The target is 3'-phosphoesterase.

Target sequence: MGKLKGYTKKRNFSQSPEPKPKTVRSGDFPPGEQGRFVVQEHHARRLHWDFRLEMDGVLKSWALPKGPPREKGERRLAVEVEDHPLEYMNFQGVIPEGNYGAGKGIIWDRGLYALLEKKPGKIKAVLRGERLQGAFLLVKRGKEENQWLMIKYQ

Starting binder sequence: DLAELVVENALLLAEAEGIEEFIEAFRENGYEVSEDDADNARDVHEDLREDGFDVYQLALNSAIIRVPDLDEDDIDELDDAVEELRRQ

Co-folded model of the target and the binder:
């Protein structure tokens, strides 16, 4: 519930088709477990991609200004944003002008991921999507809490 | 010049413990390196050093983690500059 305060605070659900959070129980995904991931292409004021991992009962979320890394060794800036409700996994549609994040969103990729390692500021995962396959590392960078680097390392 | 700093110190990263000297080289050149950034750089170095990355790619990853002002275009420009310098 508290994990979704940032999401709820930024939105007016009477004026947006985005899903309201519902009361859900948290699930833990220890290392070696599978969860779902999604990448949504967002045609907003600036085109960007949103990478989301089902984790701890929410979608941990990053905005990727140039999209996810596609080839081994590629590195991309990943800007952590507010956690999203699990229902957002399947969201596609238009967020009307005047709302936070106005624009059109479509699902660019989705699939399962296996968590290899998780600690504050670091996530290692294998993605098994239609477009993204292989091993990925996300690591925080800098003093700002929301900046990460996403690296495809296999 | 950041690209020169990266290239001049990349061979330190051939060894697991060389990451400490690499971090110190950045501090000596006026970059603020927080303990969190240093810890993250150490983790990335440990994870990637045996995954077929050469020392220059390891150095780029470490530098980018520790110089947070770089946007995506800056990161691309740094990558290109390091590639150019390493071939000399």
């Amino acid at each position: 519930m508290g994990k979704l305060k940032g999401y709820t605070k930024k939105r007016n659900f009477s004026q947006s088709p985005e899903p309201k959070p519902k009361t859900v129980r948290s699930g833990d995904f220890p290392p070696g477990e599978q969860g779902r991931f999604v990448v949504q292409e967002h045609h907003a004021r600036r085109l960007h991609w949103d990478f989301r991992l089902e984790m701890d009962g929410v979608l941990k979320s990053w905005a990727l200004p140039k999209g996810p890394p596609r080839e081994k060794g590629e590195r991309r800036l990943a800007v952590e944003v507010e956690d999203h409700p699990l229902e957002y996994m399947n969201f596609q549609g238009v967020i009307p002008e005047g709302n936070y994040g106005a624009g059109k969103g479509i699902i660019w990729d989705r699939g399962l991921y296996a968590l290899l390692e998780k600690k504050p500021g670091k996530i290692k995962a294998v993605l098994r999507g239609e477009r993204l396959q292989g091993a990925f590392l996300l690591v925080k960078r800098g003093k700002e809490e929301n900046q990460w680097l996403m690296i495809k390392y296999q | 010049d950041l690209a020169e700093l990266v290239v001049e110190n990349a061979l330190l990263l051939a060894e697991a413990e060389g990451i400490e000297e690499f971090i110190e080289a950045f501090r000596e050149n006026g970059y603020e390196v927080s303990e969190d950034d240093a810890d993250n750089a150490r983790d990335v170095h440990e994870d990637l050093r045996e995954d077929g990355f050469d020392v220059y790619q390891l150095a780029l990853n470490s530098a980018i983690i520790r110089v947070p002002d770089l946007d995506e275009d800056d990161i691309d420009e740094l990558d290109d500059a390091v590639e150019e310098l390493r071939r000399q």

All structures and effects on binding described here are computed predictions, not measurements.

## Mutant 1: Ile65→Glu

Ile65→Glu appears severely detrimental to predicted binding. In the starting design, the first template, Ile65 on helix 4 rests against target Val139 and Arg141 and forms a backbone hydrogen bond with target Gly142. The mutant cannot be placed reliably, probably because a carboxylate suits this nonpolar contact poorly. The template is unchanged.

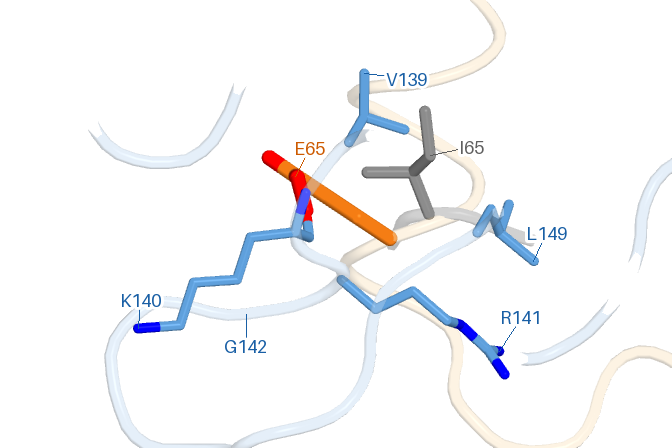
Ile65→Glu near target Val139, Arg141 and Gly142, with the old side chain gray, the new one orange and target residues blue. In every panel, a dashed line is a polar contact in that particular model; the text counts only contacts that most of the models share.

## Mutant 2: Leu60→Arg

Relative to the template, Leu60→Arg is predicted to reduce binding greatly. Leu60, on helix 4, only grazes target Arg75, yet the mutant has no dependable bound structure and is discarded. Repulsion between the two arginines is a plausible cause, as is disturbed packing within the binder.

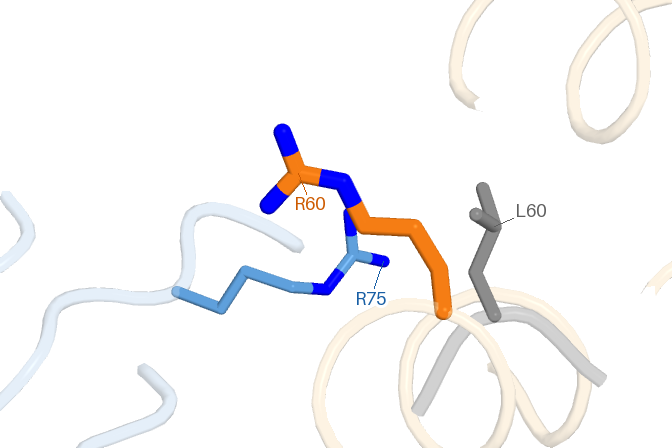
Leu60→Arg near target Arg75, with the mutant superimposed on the earlier pose.

## Mutant 3: Asp69→His

Put simply, Asp69→His should leave the binder sticking about as before. The loop aspartate scarcely reaches target Arg141, while histidine forms a hydrogen bond to target Glu144. This bond seems to add little, perhaps because water competes for it, and the template stands.

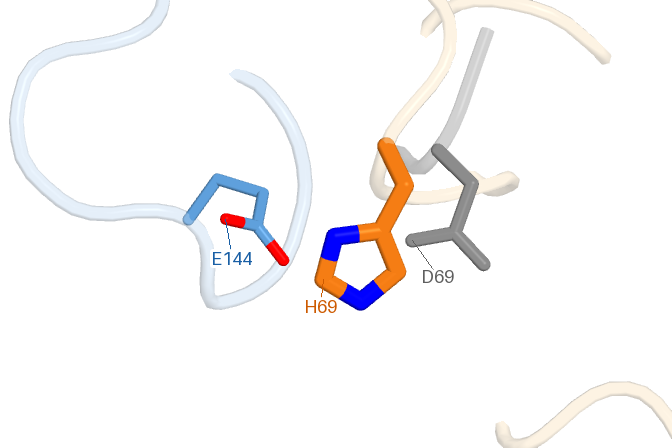
Asp69→His beside target Glu144.

## Mutant 4: Gln57→Glu and Glu72→Asp

Gln57→Glu with Glu72→Asp is worth a look, because it hardly moves predicted binding. On helix 4, the hydrogen bond from position 57 to target Arg75 becomes a salt bridge. On helix 5, the shorter Asp72 keeps the glutamate's contacts with target Lys66 and Leu77 and also touches target Arg76, which gains a salt bridge to binder Asp76. The extra charge pairs bring no net benefit, and the pair is not adopted.

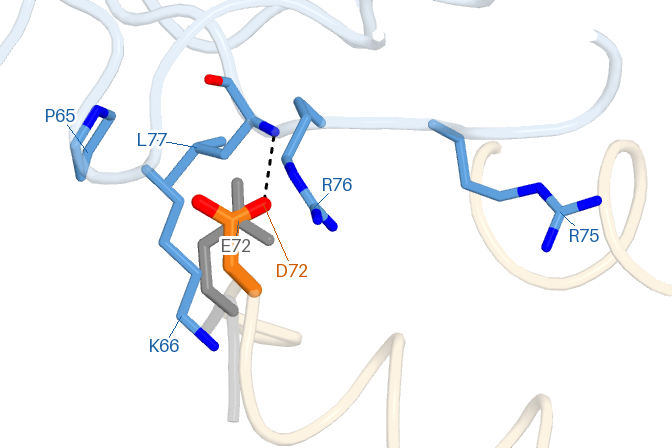
Glu72→Asp near target Lys66, Arg76 and Leu77.

## Mutant 5: Asp43→Ser and Glu72→Asp

Asp43→Ser with Glu72→Asp appears beneficial to predicted binding. On helix 3, Asp43 forms a salt bridge with target Lys119 and leans on target Lys122, whereas serine gives up the bridge and hydrogen-bonds to Lys122. Asp72 behaves as in the previous mutant. A small neutral side chain may fit beside Lys122 better, but neither substitution is tested alone. Both enter the template.

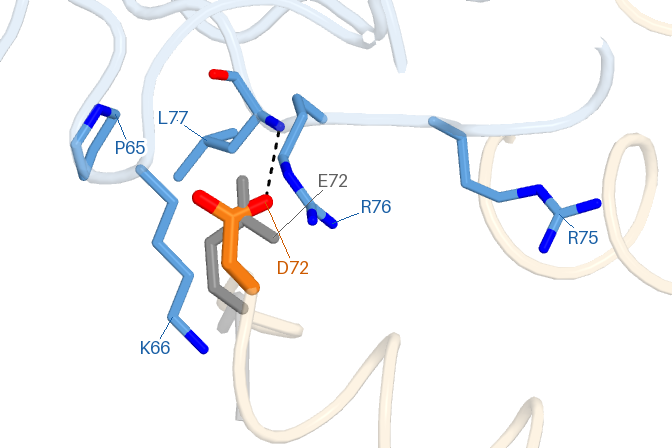
Glu72→Asp near target Lys66, Arg75, Arg76 and Leu77.

## Mutant 6: Asn40→Leu and Leu60→Tyr

Together, Asn40→Leu and Leu60→Tyr are expected to reduce binding sharply. In the template, Asn40 on helix 3 touches target Val139 and hydrogen-bonds to the backbone of target Lys140, while Leu60 lies against target Arg75. The mutant yields no trustworthy pose and is dropped. Leucine lacks the hydrogen-bonding amide and tyrosine may be too bulky, so either could be responsible.

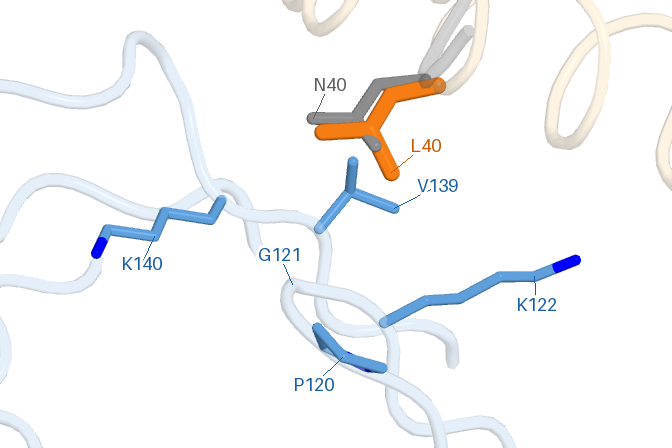
Asn40→Leu near target Lys122, Val139 and Lys140.

## Mutant 7: Asn61→Asp

In short, Asn61→Asp makes the modelled binder stick less tightly. Asn61, on helix 4, hydrogen-bonds to target Arg75. Aspartate forms a salt bridge instead and touches target Ile151, but binder Asp37, Asp51 and Asp76 lose contacts with target Gly142, Lys72 and Arg76, respectively. A charge beside nonpolar Ile151 may cost more than the bridge returns. The template keeps asparagine.

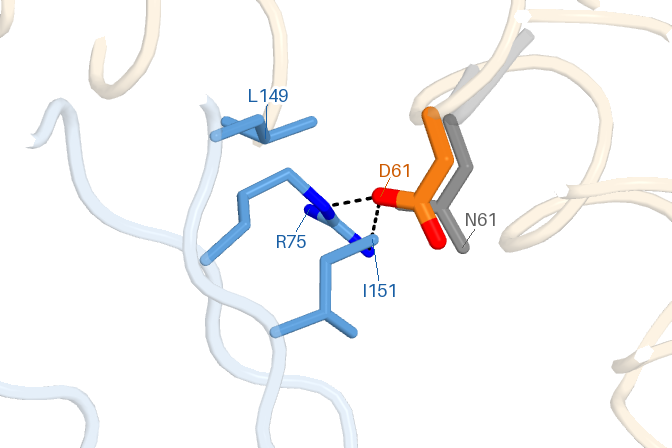
Asn61→Asp near target Arg75, Leu149 and Ile151.

## Mutant 8: Asp51→His and Gln57→Ser

Asp51→His with Gln57→Ser merits attention, because it improves predicted binding. On helix 3, His51 preserves the aspartate's backbone hydrogen bond to target Lys72 and its contact with target Tyr153, but not its hydrogen bond to target Gln154. Ser57 gives up the hydrogen bond to target Arg75, and binder Leu60 also loses its packing there. These losses do not explain the gain, although a ring may suit Tyr153 better than a carboxylate does. Both substitutions join the template.

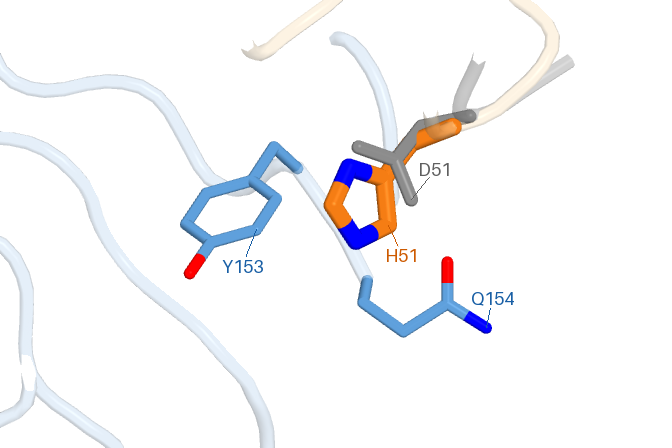
Asp51→His beside target Tyr153 and Gln154.

## Mutant 9: Asn61→Leu

Asn61→Leu appears strongly detrimental to computed binding. Leucine still lies against target Arg75 and reaches target Ile151, but its side chain cannot hydrogen-bond to the arginine. Taken with the aspartate result, this suggests that the site prefers a polar but uncharged group. Asn61 stays.

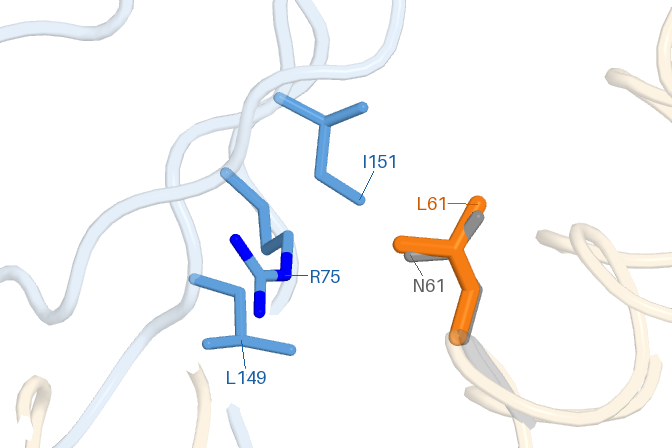
Asn61→Leu near target Arg75, Leu149 and Ile151.

## Mutant 10: Phe53→Val and Asp76→Trp

Compared with the template, Phe53→Val with Asp76→Trp reduces predicted binding. The loop residue Phe53 covers target Lys72, Gly73 and Tyr153, and the smaller valine no longer reaches Gly73. On helix 5, tryptophan replaces a salt bridge to target Lys66 with simple packing. Binder Leu48, Leu60 and Asn61 gain contacts, while binder Asp72 and Ile75 lose some. Either the missing ring or the missing charge could matter, and the pair is set aside.

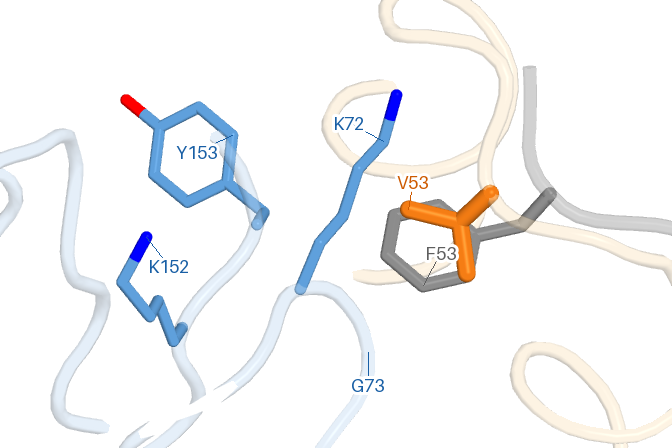
Phe53→Val near target Lys72, Gly73 and Tyr153.

## Mutant 11: Asp37→Asn

Put simply, Asp37→Asn is predicted to make the binder stick more tightly. This loop residue moves its backbone partner from target Gly142 to target Lys140, possibly because an amide can donate a hydrogen bond as well as accept one. Binder Ser34 takes over at Gly142, and binder Asn40 leaves target Val139 and Lys140 for the backbone of target Pro120. The mutant becomes the template.

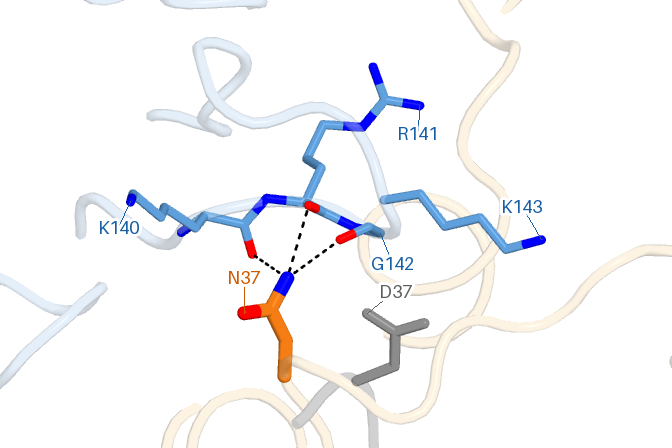
Asp37→Asn beside target Lys140, Arg141, Gly142 and Lys143.

## Mutant 12: Glu32→Lys and Asp69→Glu

Glu32→Lys with Asp69→Glu is worth a look, because it impairs predicted binding. The loop residue Glu32 pairs with target Lys143, whereas lysine finds no stable partner. Glu69 escapes the aspartate's unfavorable proximity to target Glu144 but only brushes target Arg141. Binder Asp36 now touches Lys143, while binder Ser34 releases target Gly142 and binder Phe53 releases target Lys72. The charge reversal is a likely cause, though it is not isolated. Neither substitution is kept.

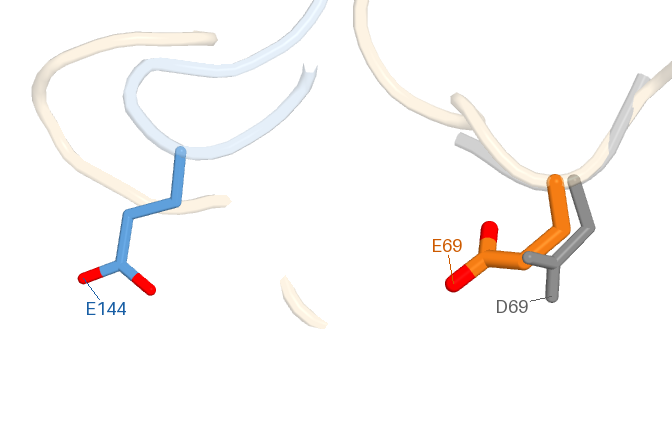
Asp69→Glu near target Glu144.

## Mutant 13: Asn61→Asp

On the current template, Asn61→Asp appears highly detrimental to predicted binding. A salt bridge again replaces the hydrogen bond to target Arg75, and again distant contacts suffer: binder Asn37 loses target Lys140, and binder Val44 loses target Leu137. This supports the inferred preference for a neutral amide, which is retained.

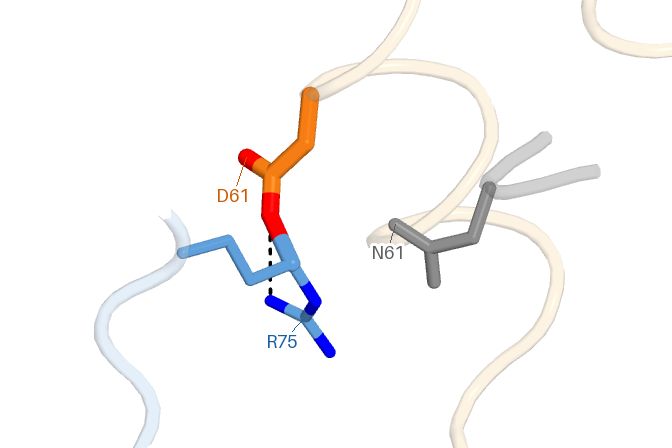
Asn61→Asp beside target Arg75, with the old binder superimposed on the new pose.

## Mutant 14: Asp79→Glu

The predicted effect of Asp79→Glu is to reduce binding substantially. Both acids form a salt bridge from helix 5 to target Arg75. Binder Asn40 regains target Val139, while binder Asn37 loses its bond to target Lys140. The longer side chain may shift the binder, but these contacts do not readily explain so large a loss. Asp79 remains.

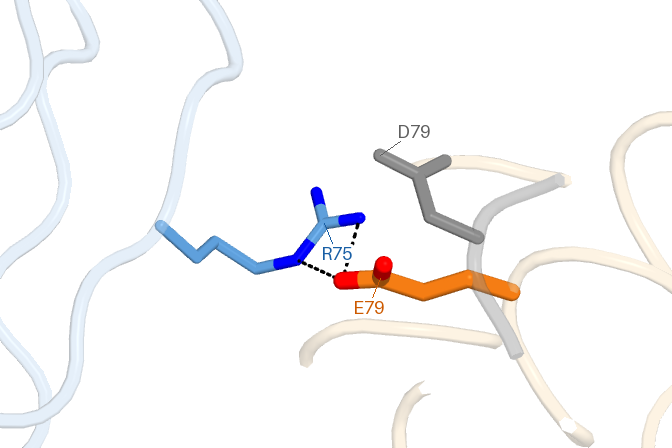
Asp79→Glu beside target Arg75.

## Mutant 15: His51→Ile and Ile75→Trp

In short, His51→Ile with Ile75→Trp should make the binder stick far less tightly. In the template, His51 rests on target Tyr153 and Gln154, and Ile75 on helix 5 rests on target Arg75. No reliable complex emerges for the mutant. Loss of the histidine ring, crowding by tryptophan or both may be responsible, and the template stands.

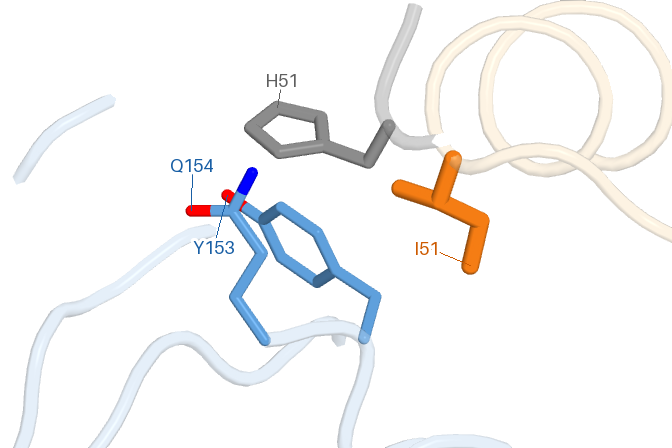
His51→Ile near target Tyr153 and Gln154.

## What the predictions favor

The best design is mutant 11, which carries Asp37→Asn, Asp43→Ser, Asp51→His, Gln57→Ser and Glu72→Asp. Its interface is modelled with confidence, and it is predicted to bind far better than the starting design.

Final binder sequence: DLAELVVENALLLAEAEGIEEFIEAFRENGYEVSEDNADNARSVHEDLREHGFDVYSLALNSAIIRVPDLDDDDIDELDDAVEELRRQ

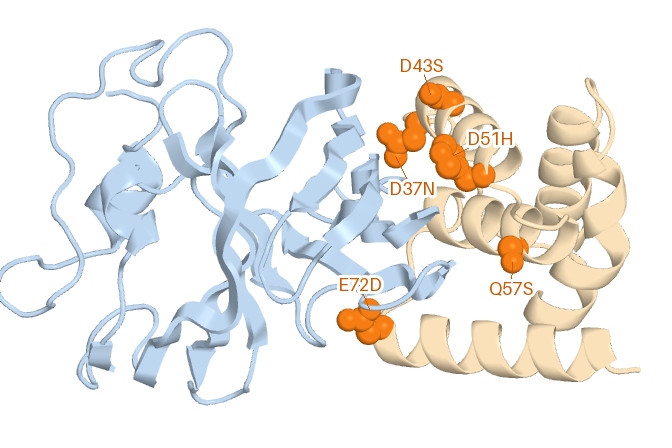
The final complex, with the target pale blue, the binder pale orange and side chains that differ from the start as orange spheres.

The predictions favor a nonpolar core in which binder Val44, Leu48, Ile64 and Ile65 cover target Leu137, Val139 and Leu149, while the rings of binder His51 and Phe53 meet target Tyr153. Neutral polar side chains at binder positions 34, 37 and 40 engage the target's backbone, and binder Ser43 engages target Lys122. Around target Arg75, the preferred binder residues are a neutral asparagine at 61, a short aspartate at 79 and moderately sized aliphatic residues at 60 and 75. Binder Glu32, Asp47, Asp73 and Asp76 pair with target lysines, although support for several of these choices comes only from modelled contacts or paired substitutions.

The predictions disfavor an acid at binder position 65, arginine at 60, aspartate or leucine at 61, and glutamate at 79. Large aromatics at 60, 75 and 76 and lysine at 32 also warrant caution, though each is tested only alongside another substitution. Despite the target's many basic residues, an added salt bridge is no assurance of better predicted binding, and every improving mutant replaces an aspartate with a polar, largely uncharged residue.